Scientist: This site mixes nonpolar side chains with arginines and lysines, so a binder has to cover oily surface without stranding charges. The target is a DNA 3'-5' helicase from Quercus lobata, possibly just one domain.

Target: MLWSSSGIQEVRKEIGSAQPRWSKKLGGFRARSGTIVLPSGAGKSLVGVSAACRIKSSCLCLATNAVSVNQWAFQFRLWSTIREDQICRFTSDSKERFRDNAGVVVTTYNMVAFGGKRSEESEKIIEEIRNREWGLLLMDEVHVVPTHMFRKVISISKSHCKLGLTATLVREDERITDLKFLIGPKLYEAN

Starting 64-residue minibinder: METTREVFERLIREARSAQELVLIFGYLVADMLLGGDDPDFDDEARAALYRRYIERARELRRQQ

Predicted starting complex, target first:
Amino acid sequence: MLWSSSGIQEVRKEIGSAQPRWSKKLGGFRARSGTIVLPSGAGKSLVGVSAACRIKSSCLCLATNAVSVNQWAFQFRLWSTIREDQICRFTSDSKERFRDNAGVVVTTYNMVAFGGKRSEESEKIIEEIRNREWGLLLMDEVHVVPTHMFRKVISISKSHCKLGLTATLVREDERITDLKFLIGPKLYEAN
Amino acid sequence: METTREVFERLIREARSAQELVLIFGYLVADMLLGGDDPDFDDEARAALYRRYIERARELRRQQ
Repeated sequence: MLWSSSGIQEVRKEIGSAQPRWSKKLGGFRARSGTIVLPSGAGKSLVGVSAACRIKSSCLCLATNAVSVNQWAFQFRLWSTIREDQICRFTSDSKERFRDNAGVVVTTYNMVAFGGKRSEESEKIIEEIRNREWGLLLMDEVHVVPTHMFRKVISISKSHCKLGLTATLVREDERITDLKFLIGPKLYEAN
Repeated sequence: METTREVFERLIREARSAQELVLIFGYLVADMLLGGDDPDFDDEARAALYRRYIERARELRRQQ
């Protein structure tokens, strides 16, 4: 059970019981990707946690800094039944080992996209990330992340679904265009 | 037996807090990403559910 309320459990039971459709051989079902624009305080993290729980495959969650990594890990603990040992942080200060079980790795764009020499411990974790087929690549604050960093993250992590989250698609329309090509179209924008 | 759309409609209608409603919306977002195989739960049905989600969110704010 991934959720804490009876109403949310019923949604999971009724619509989430089947294997993800992207694994089917038949039909035109394909994994999609997209971006959600929600203002601060509108439940952006809850949308992310809920989506990860619905997909039920391993989730790679990317944040901009270690503080946000800790906050995402806390939100996953608060709003899901994912066990604490299935929520792994990968930062300079926390190099928790991802297991072969379904679960969540929460890390930063810099930890994954860094092109320089890593410690032996970090190299092992990066190789584990590269070798796993992720159900969801959950990307926070996509409006502030440079295009080259997205390219590196997407090249390193193989994912079926990609979901970008942002508080705003501010004055830089070129960044919005880049997001459409790299992640996918805007699925929803709150006003 | 309820269809997928009917389940979502009921859950949105019965949501008692903004937090419950946001979690239901996250499930809807995830279903859009997965592409679904229910012929009655297409993109038009998802758009209708999105409109109901927005309206329900407004109702809950007015009740506070």

Colleague: Every structure and binding effect here is computed, not measured. Each mutant is built on the running best and compared with it.

Scientist: What does G36P do? Binder Gly36, in a loop, only grazes target Arg21.

Colleague: Predicted affinity falls, and no reliable pose emerges. Proline restricts the backbone, which this version of the loop may not tolerate.

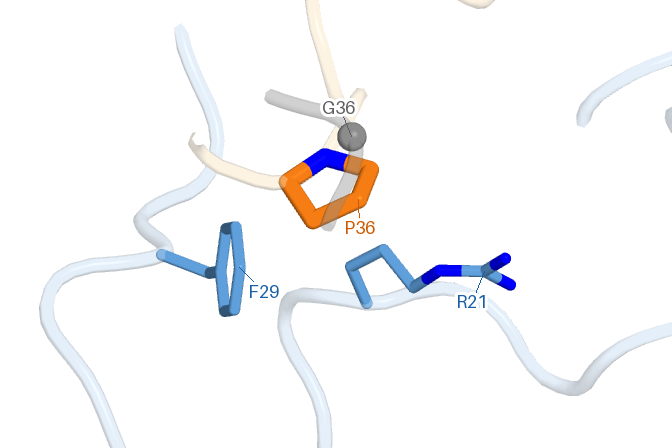
G36P, laid onto the earlier design's pose near target Arg21 and Phe29, with the old residue gray, the new orange and the target blue. These views use one predicted model apiece and draw its polar contacts as dashes; a bond that most other predictions lack is treated as absent in the text.

Scientist: And F25R? Phe25, in the binder's second helix, rests against target Val47 and Tyr188.

Colleague: That mutant is far less likely to bind, by the model, and has no dependable placement. A charge probably sits badly on this nonpolar patch.

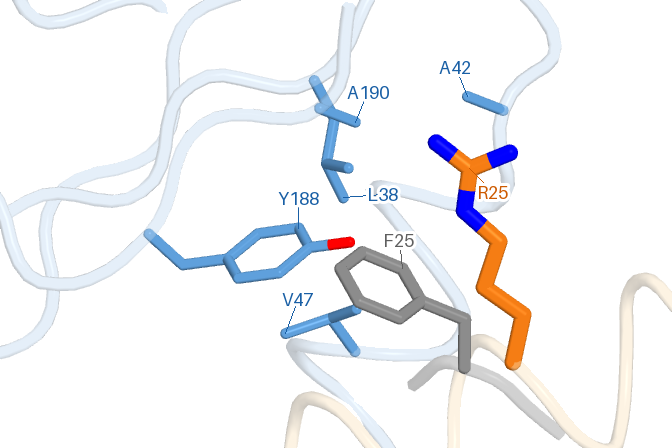
F25R with target Leu38, Val47 and Tyr188.

Scientist: What about G35N? The binder's loop residue Gly35 brushes target Arg30 and Arg32.

Colleague: Predicted affinity rises, making this the running best. Asn35 only skims target Leu26 and Phe29, but binder Gly36 gains a backbone hydrogen bond to target Arg32, and binder Arg46 is no longer close to that like charge. The benefit may come from repositioning the loop.

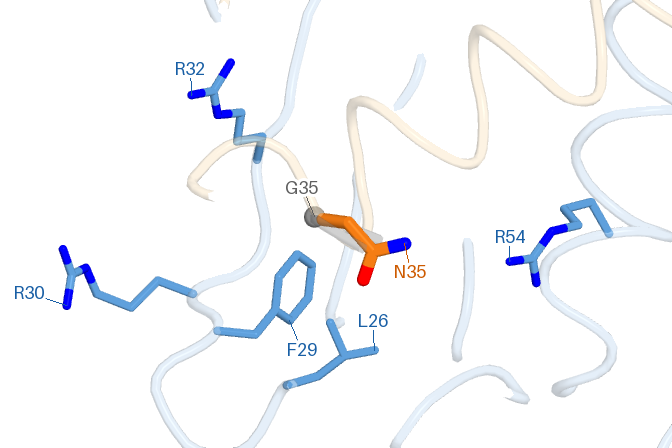
G35N with target Leu26, Phe29, Arg30 and Arg32.

Scientist: Take Y27T+G36V. Binder Tyr27, in the second helix, lies against target Ile8, Val11, Arg12, Ile15 and Arg54, while Gly36 makes that new bond.

Colleague: Predicted affinity falls steeply, leaving no trustworthy pose. Threonine is probably too small to replace the ring, though valine could also strain the loop.

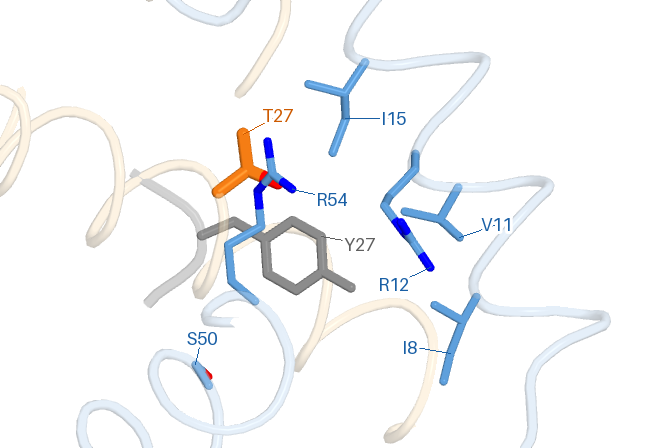
Y27T with target Val11, Arg12, Ile15 and Arg54.

Scientist: How does L33I fare? Leu33, late in the binder's second helix, touches target Ser33 and Cys161 and hydrogen-bonds to target Arg32, backbone to backbone.

Colleague: By the model, it is much less likely to bind, and its position is unresolved. Isoleucine is just as oily but branches next to the backbone, so shape seems to matter.

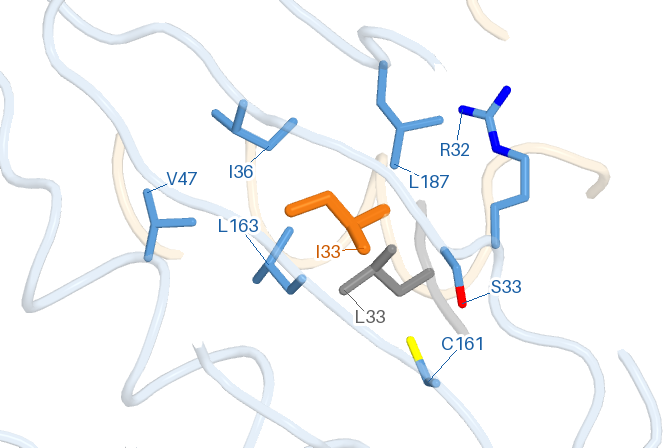
L33I with target Arg32, Ser33, Cys161 and Leu163.

Scientist: And L33Q, replacing the same leucine?

Colleague: Predicted affinity drops sharply, again without a credible pose. Glutamine avoids that early branch but brings a polar amide, suggesting the spot needs nonpolar character too.

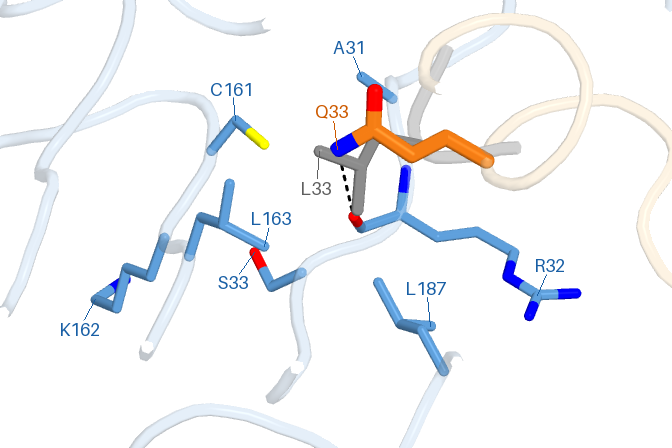
L33Q with target Ser33, Cys161 and Leu163.

Scientist: What of M32L+L33V? Binder Met32, just before that leucine, contacts target Arg32, Leu187 and Tyr188.

Colleague: The pair is far less likely to bind, by the model, with no settled pose. Valine branches as isoleucine does, which could explain it, but either substitution may contribute.

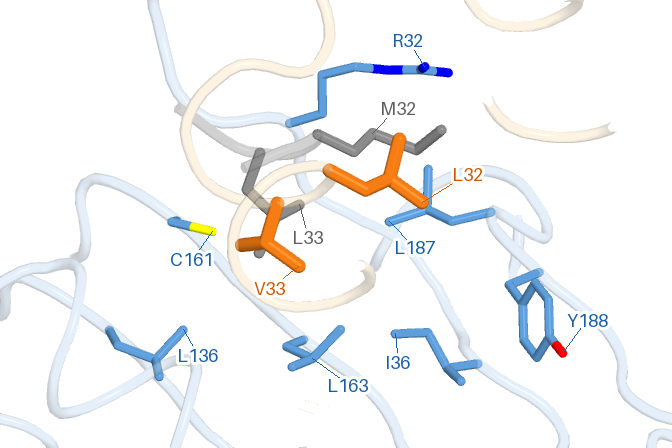
M32L+L33V with target Arg32, Cys161, Leu163 and Leu187.

Scientist: Consider D38N. Binder Asp38, in the loop, hardly reaches target Lys25.

Colleague: Predicted affinity is about level, so the running best stands. Asn38 meets target Trp22 and binder Leu34 reaches target Cys161, while binder Val22 loses target Gly43. The charge appears dispensable here.

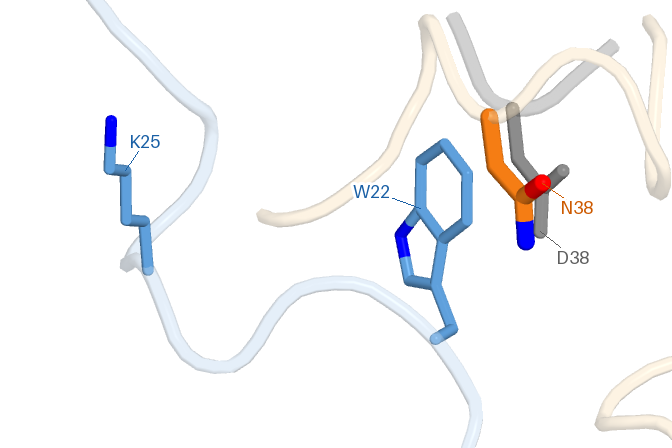
D38N with target Trp22 and Lys25.

Scientist: What happens with V22F+Y27F? Val22, in the binder's second helix, touches target Gly43, Leu46 and Val47, and Tyr27 still spans the patch from target Ile8 to Arg54.

Colleague: Predicted affinity rises greatly, and both substitutions are carried forward. Phe22 lies on target Gly43 and Leu46, and Phe27 keeps the tyrosine's partners except Ile15. Binder Met1 and Glu2 gain hydrogen bonds to target Gln19, and binder Thr4 meets target Arg21. A ring may cover the space over glycine better, or shedding the hydroxyl may ease burial, but their shares can't be separated.

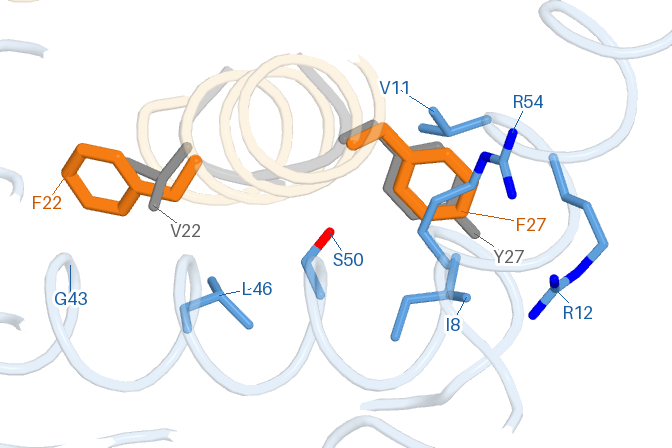
V22F+Y27F with target Val11, Arg12, Gly43, Leu46 and Arg54.

Scientist: And M32I? Binder Met32 now leans on target Leu187.

Colleague: There is a large fall in predicted affinity. Ile32 only grazes target Arg32, and the binder's N-terminal contacts with target Gln19 and Arg21 disappear. Methionine's flexible reach probably suits this spot better than a shorter, branched chain.

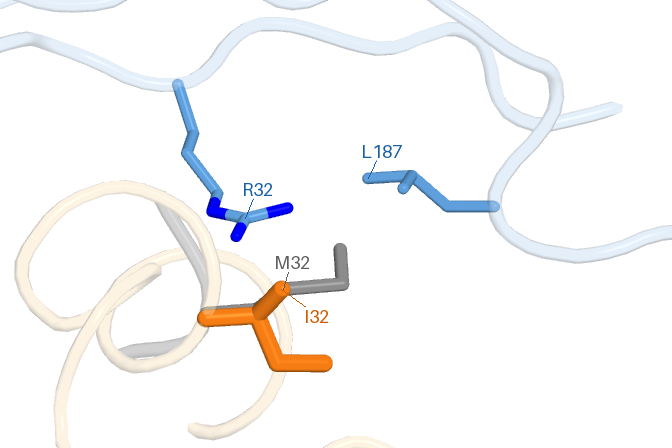
M32I with target Arg32 and Leu187.

Scientist: How about E2K+F27L? Binder Glu2 bonds through its backbone to target Gln19, and Phe27 covers target Ile8, Val11, Arg12 and Arg54.

Colleague: This mutant is less likely to bind, by the model. Lys2 merely brushes target Glu14, and the N-terminal bonds go. Leu27 touches target Val11, Ile15 and Arg54 but misses Ile8 and Arg12. Either the smaller side chain or the displaced terminus could be responsible.

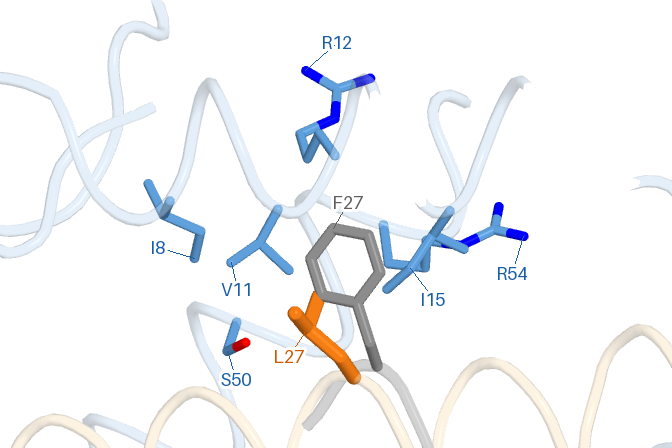
F27L with target Ile8, Val11, Arg12, Ile15 and Arg54.

Scientist: Take V7R+F8Y+D38H. In the binder's first helix, Val7 touches target Glu14, Ile15 and Ala18, and Phe8 touches Ile15. Binder Asp38 now forms a salt bridge with target Arg21.

Colleague: By the model, this one is more likely to bind, and it becomes the running best. Arg7 scarcely reaches target Glu14, Tyr8 stays on Ile15, and His38 has no lasting partner. The pose shifts, giving up the N-terminal bonds while bringing binder Leu11 and Phe27 onto target Ile15 and binder Ile24 onto target Val11. That nonpolar contact may explain the gain, though no single substitution can be credited.

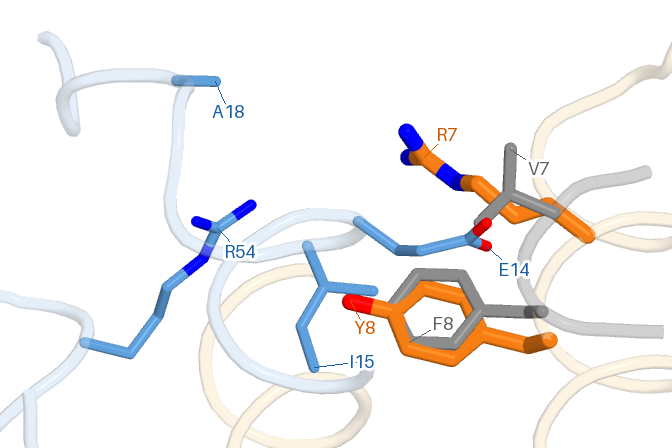
V7R+F8Y with target Glu14, Ile15 and Ala18.

Scientist: What does G36P do in this background? Binder Gly36 now makes only faint contact with target Arg32.

Colleague: Predicted affinity rises, so the proline is kept. Pro36 nestles against target Arg30, Ala31 and Arg32. Binder Leu34 gains a backbone hydrogen bond to target Arg32, and binder Asp43 forms a salt bridge with target Arg30, although binder Arg46 also nears that positive charge. This substitution hurt the starting design, so the intervening changes presumably place the loop where a rigid ring fits.

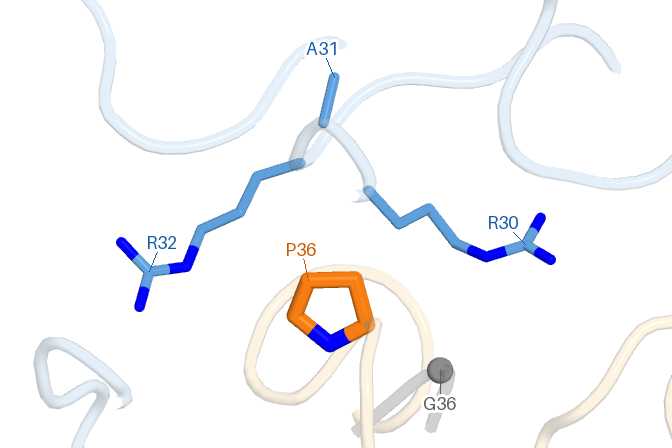
G36P with target Arg30, Ala31 and Arg32.

Scientist: And F22L+L33K? Binder Phe22 covers target Ala42, Gly43 and Leu46, and Leu33 sits against target Ser33, Cys161 and Leu163.

Colleague: Predicted affinity falls a long way. Leu22 trades target Ala42 for Val47. Lys33 keeps target Cys161 and Leu163 and hydrogen-bonds to the backbone of target Lys162, but the pose shifts, breaking the binder's Leu34 bond and Asp43 salt bridge. A partly buried charge is a plausible cause, as is the lost ring.

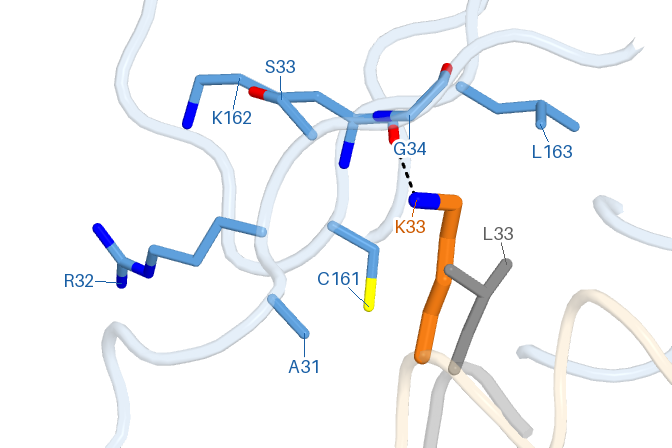
L33K with target Cys161, Lys162 and Leu163.

Scientist: What about L23I? Leu23, in the binder's second helix, contacts target Val11 and Leu46, and its backbone bonds to target Ser50.

Colleague: Predicted affinity is essentially unchanged, and the leucine stays. Ile23 retains only target Leu46, while binder Phe27 and Leu34 lose backbone bonds to target Ser50 and Arg32, respectively. The contacts don't explain why that costs so little.

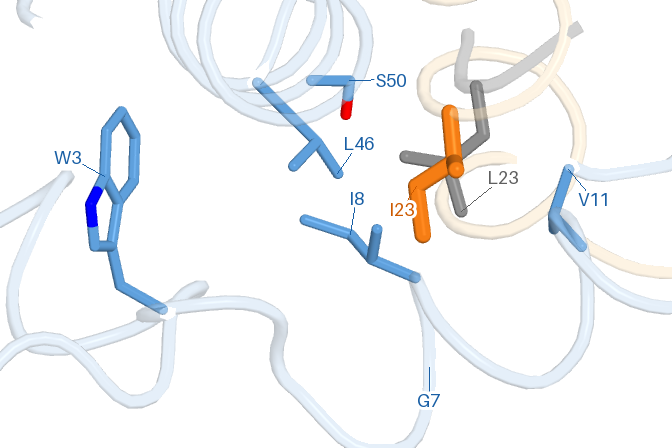
L23I with target Val11, Leu46 and Ser50.

Scientist: Consider Q19I+A30W+Y50K. Binder Gln19 touches target Leu46 and Trp79, and binder Ala30 tucks against target Ala51, Arg54 and Ile55. Tyr50, in the binder's third helix, hydrogen-bonds to the backbone of target Val37.

Colleague: The mutant is much less likely to bind, by the model, and no convincing pose appears. Tryptophan may overcrowd the alanine's niche, but the other substitutions could also do harm.

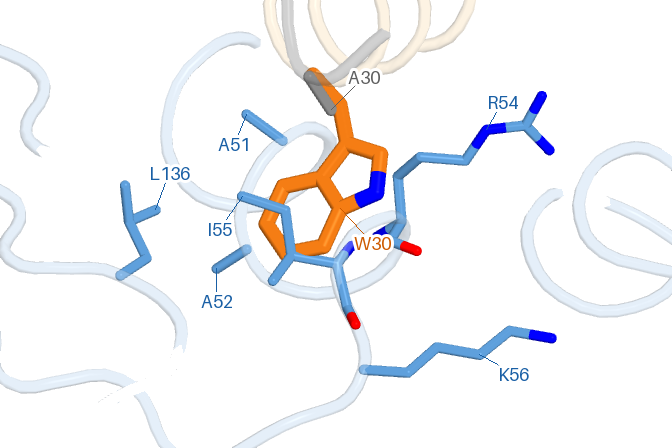
A30W, laid onto the earlier design's pose, with target Ala51, Arg54 and Ile55.

Scientist: And Y50A alone, replacing the tyrosine that bonds to target Val37?

Colleague: Predicted affinity falls. Ala50 just grazes target Tyr188, and binder Pro36 loses target Ala31. Alanine has neither the reach nor the hydroxyl for that bond, which probably accounts for the decline.

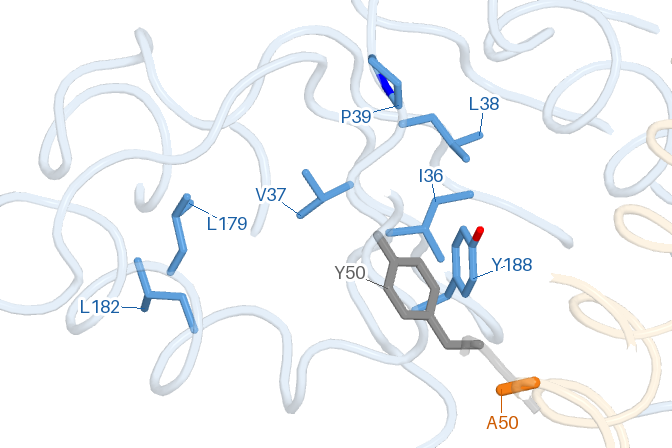
Y50A with target Val37, Leu38 and Tyr188.

Scientist: Which design is best overall?

Colleague: The one carrying V7R+F8Y+V22F+Y27F+G35N+G36P+D38H. By the model, it is far more likely to bind than the start, and its interface is predicted with confidence.

Final sequence: METTRERYERLIREARSAQELFLIFGFLVADMLLNPDHPDFDDEARAALYRRYIERARELRRQQ

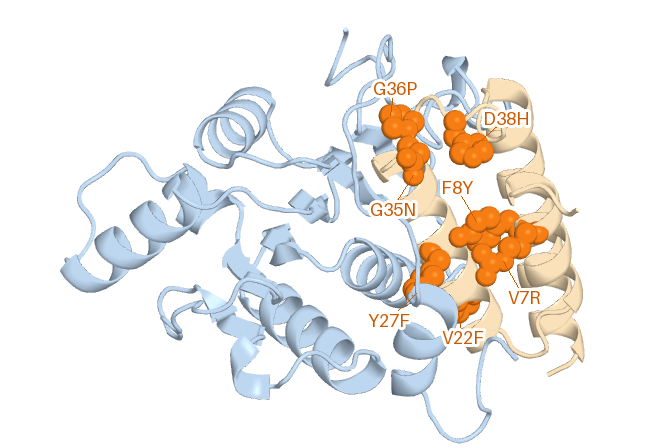
The final complex, with the target pale blue, the binder pale orange and side chains that differ from the start as orange spheres.

Scientist: So what does this target want from a binder?

Colleague: The predictions favor a largely nonpolar second helix. That means phenylalanines at binder positions 22 and 27, supported as a pair, over target Gly43 and Leu46 and beside target Arg12, Ile15 and Arg54. It also means Phe25 on target Val47, a flexible Met32, Leu33 against target Cys161 and Leu163, and probably a small residue at 30. Position 23 accepts leucine or isoleucine.

Around that core, the modelled interface pairs binder Asp31 with target Arg54 and binder Asp43 with target Arg30, while binder Tyr50 reaches the backbone of target Val37. The binder's loop does well with Asn35, and with Pro36 once its surroundings suit it.

The predictions argue against a charge at binder position 25, isoleucine at 32, polar or beta-branched residues at 33, and trimming Tyr50. Shrinking the ring at 27 also looks risky, though that appears only alongside other substitutions.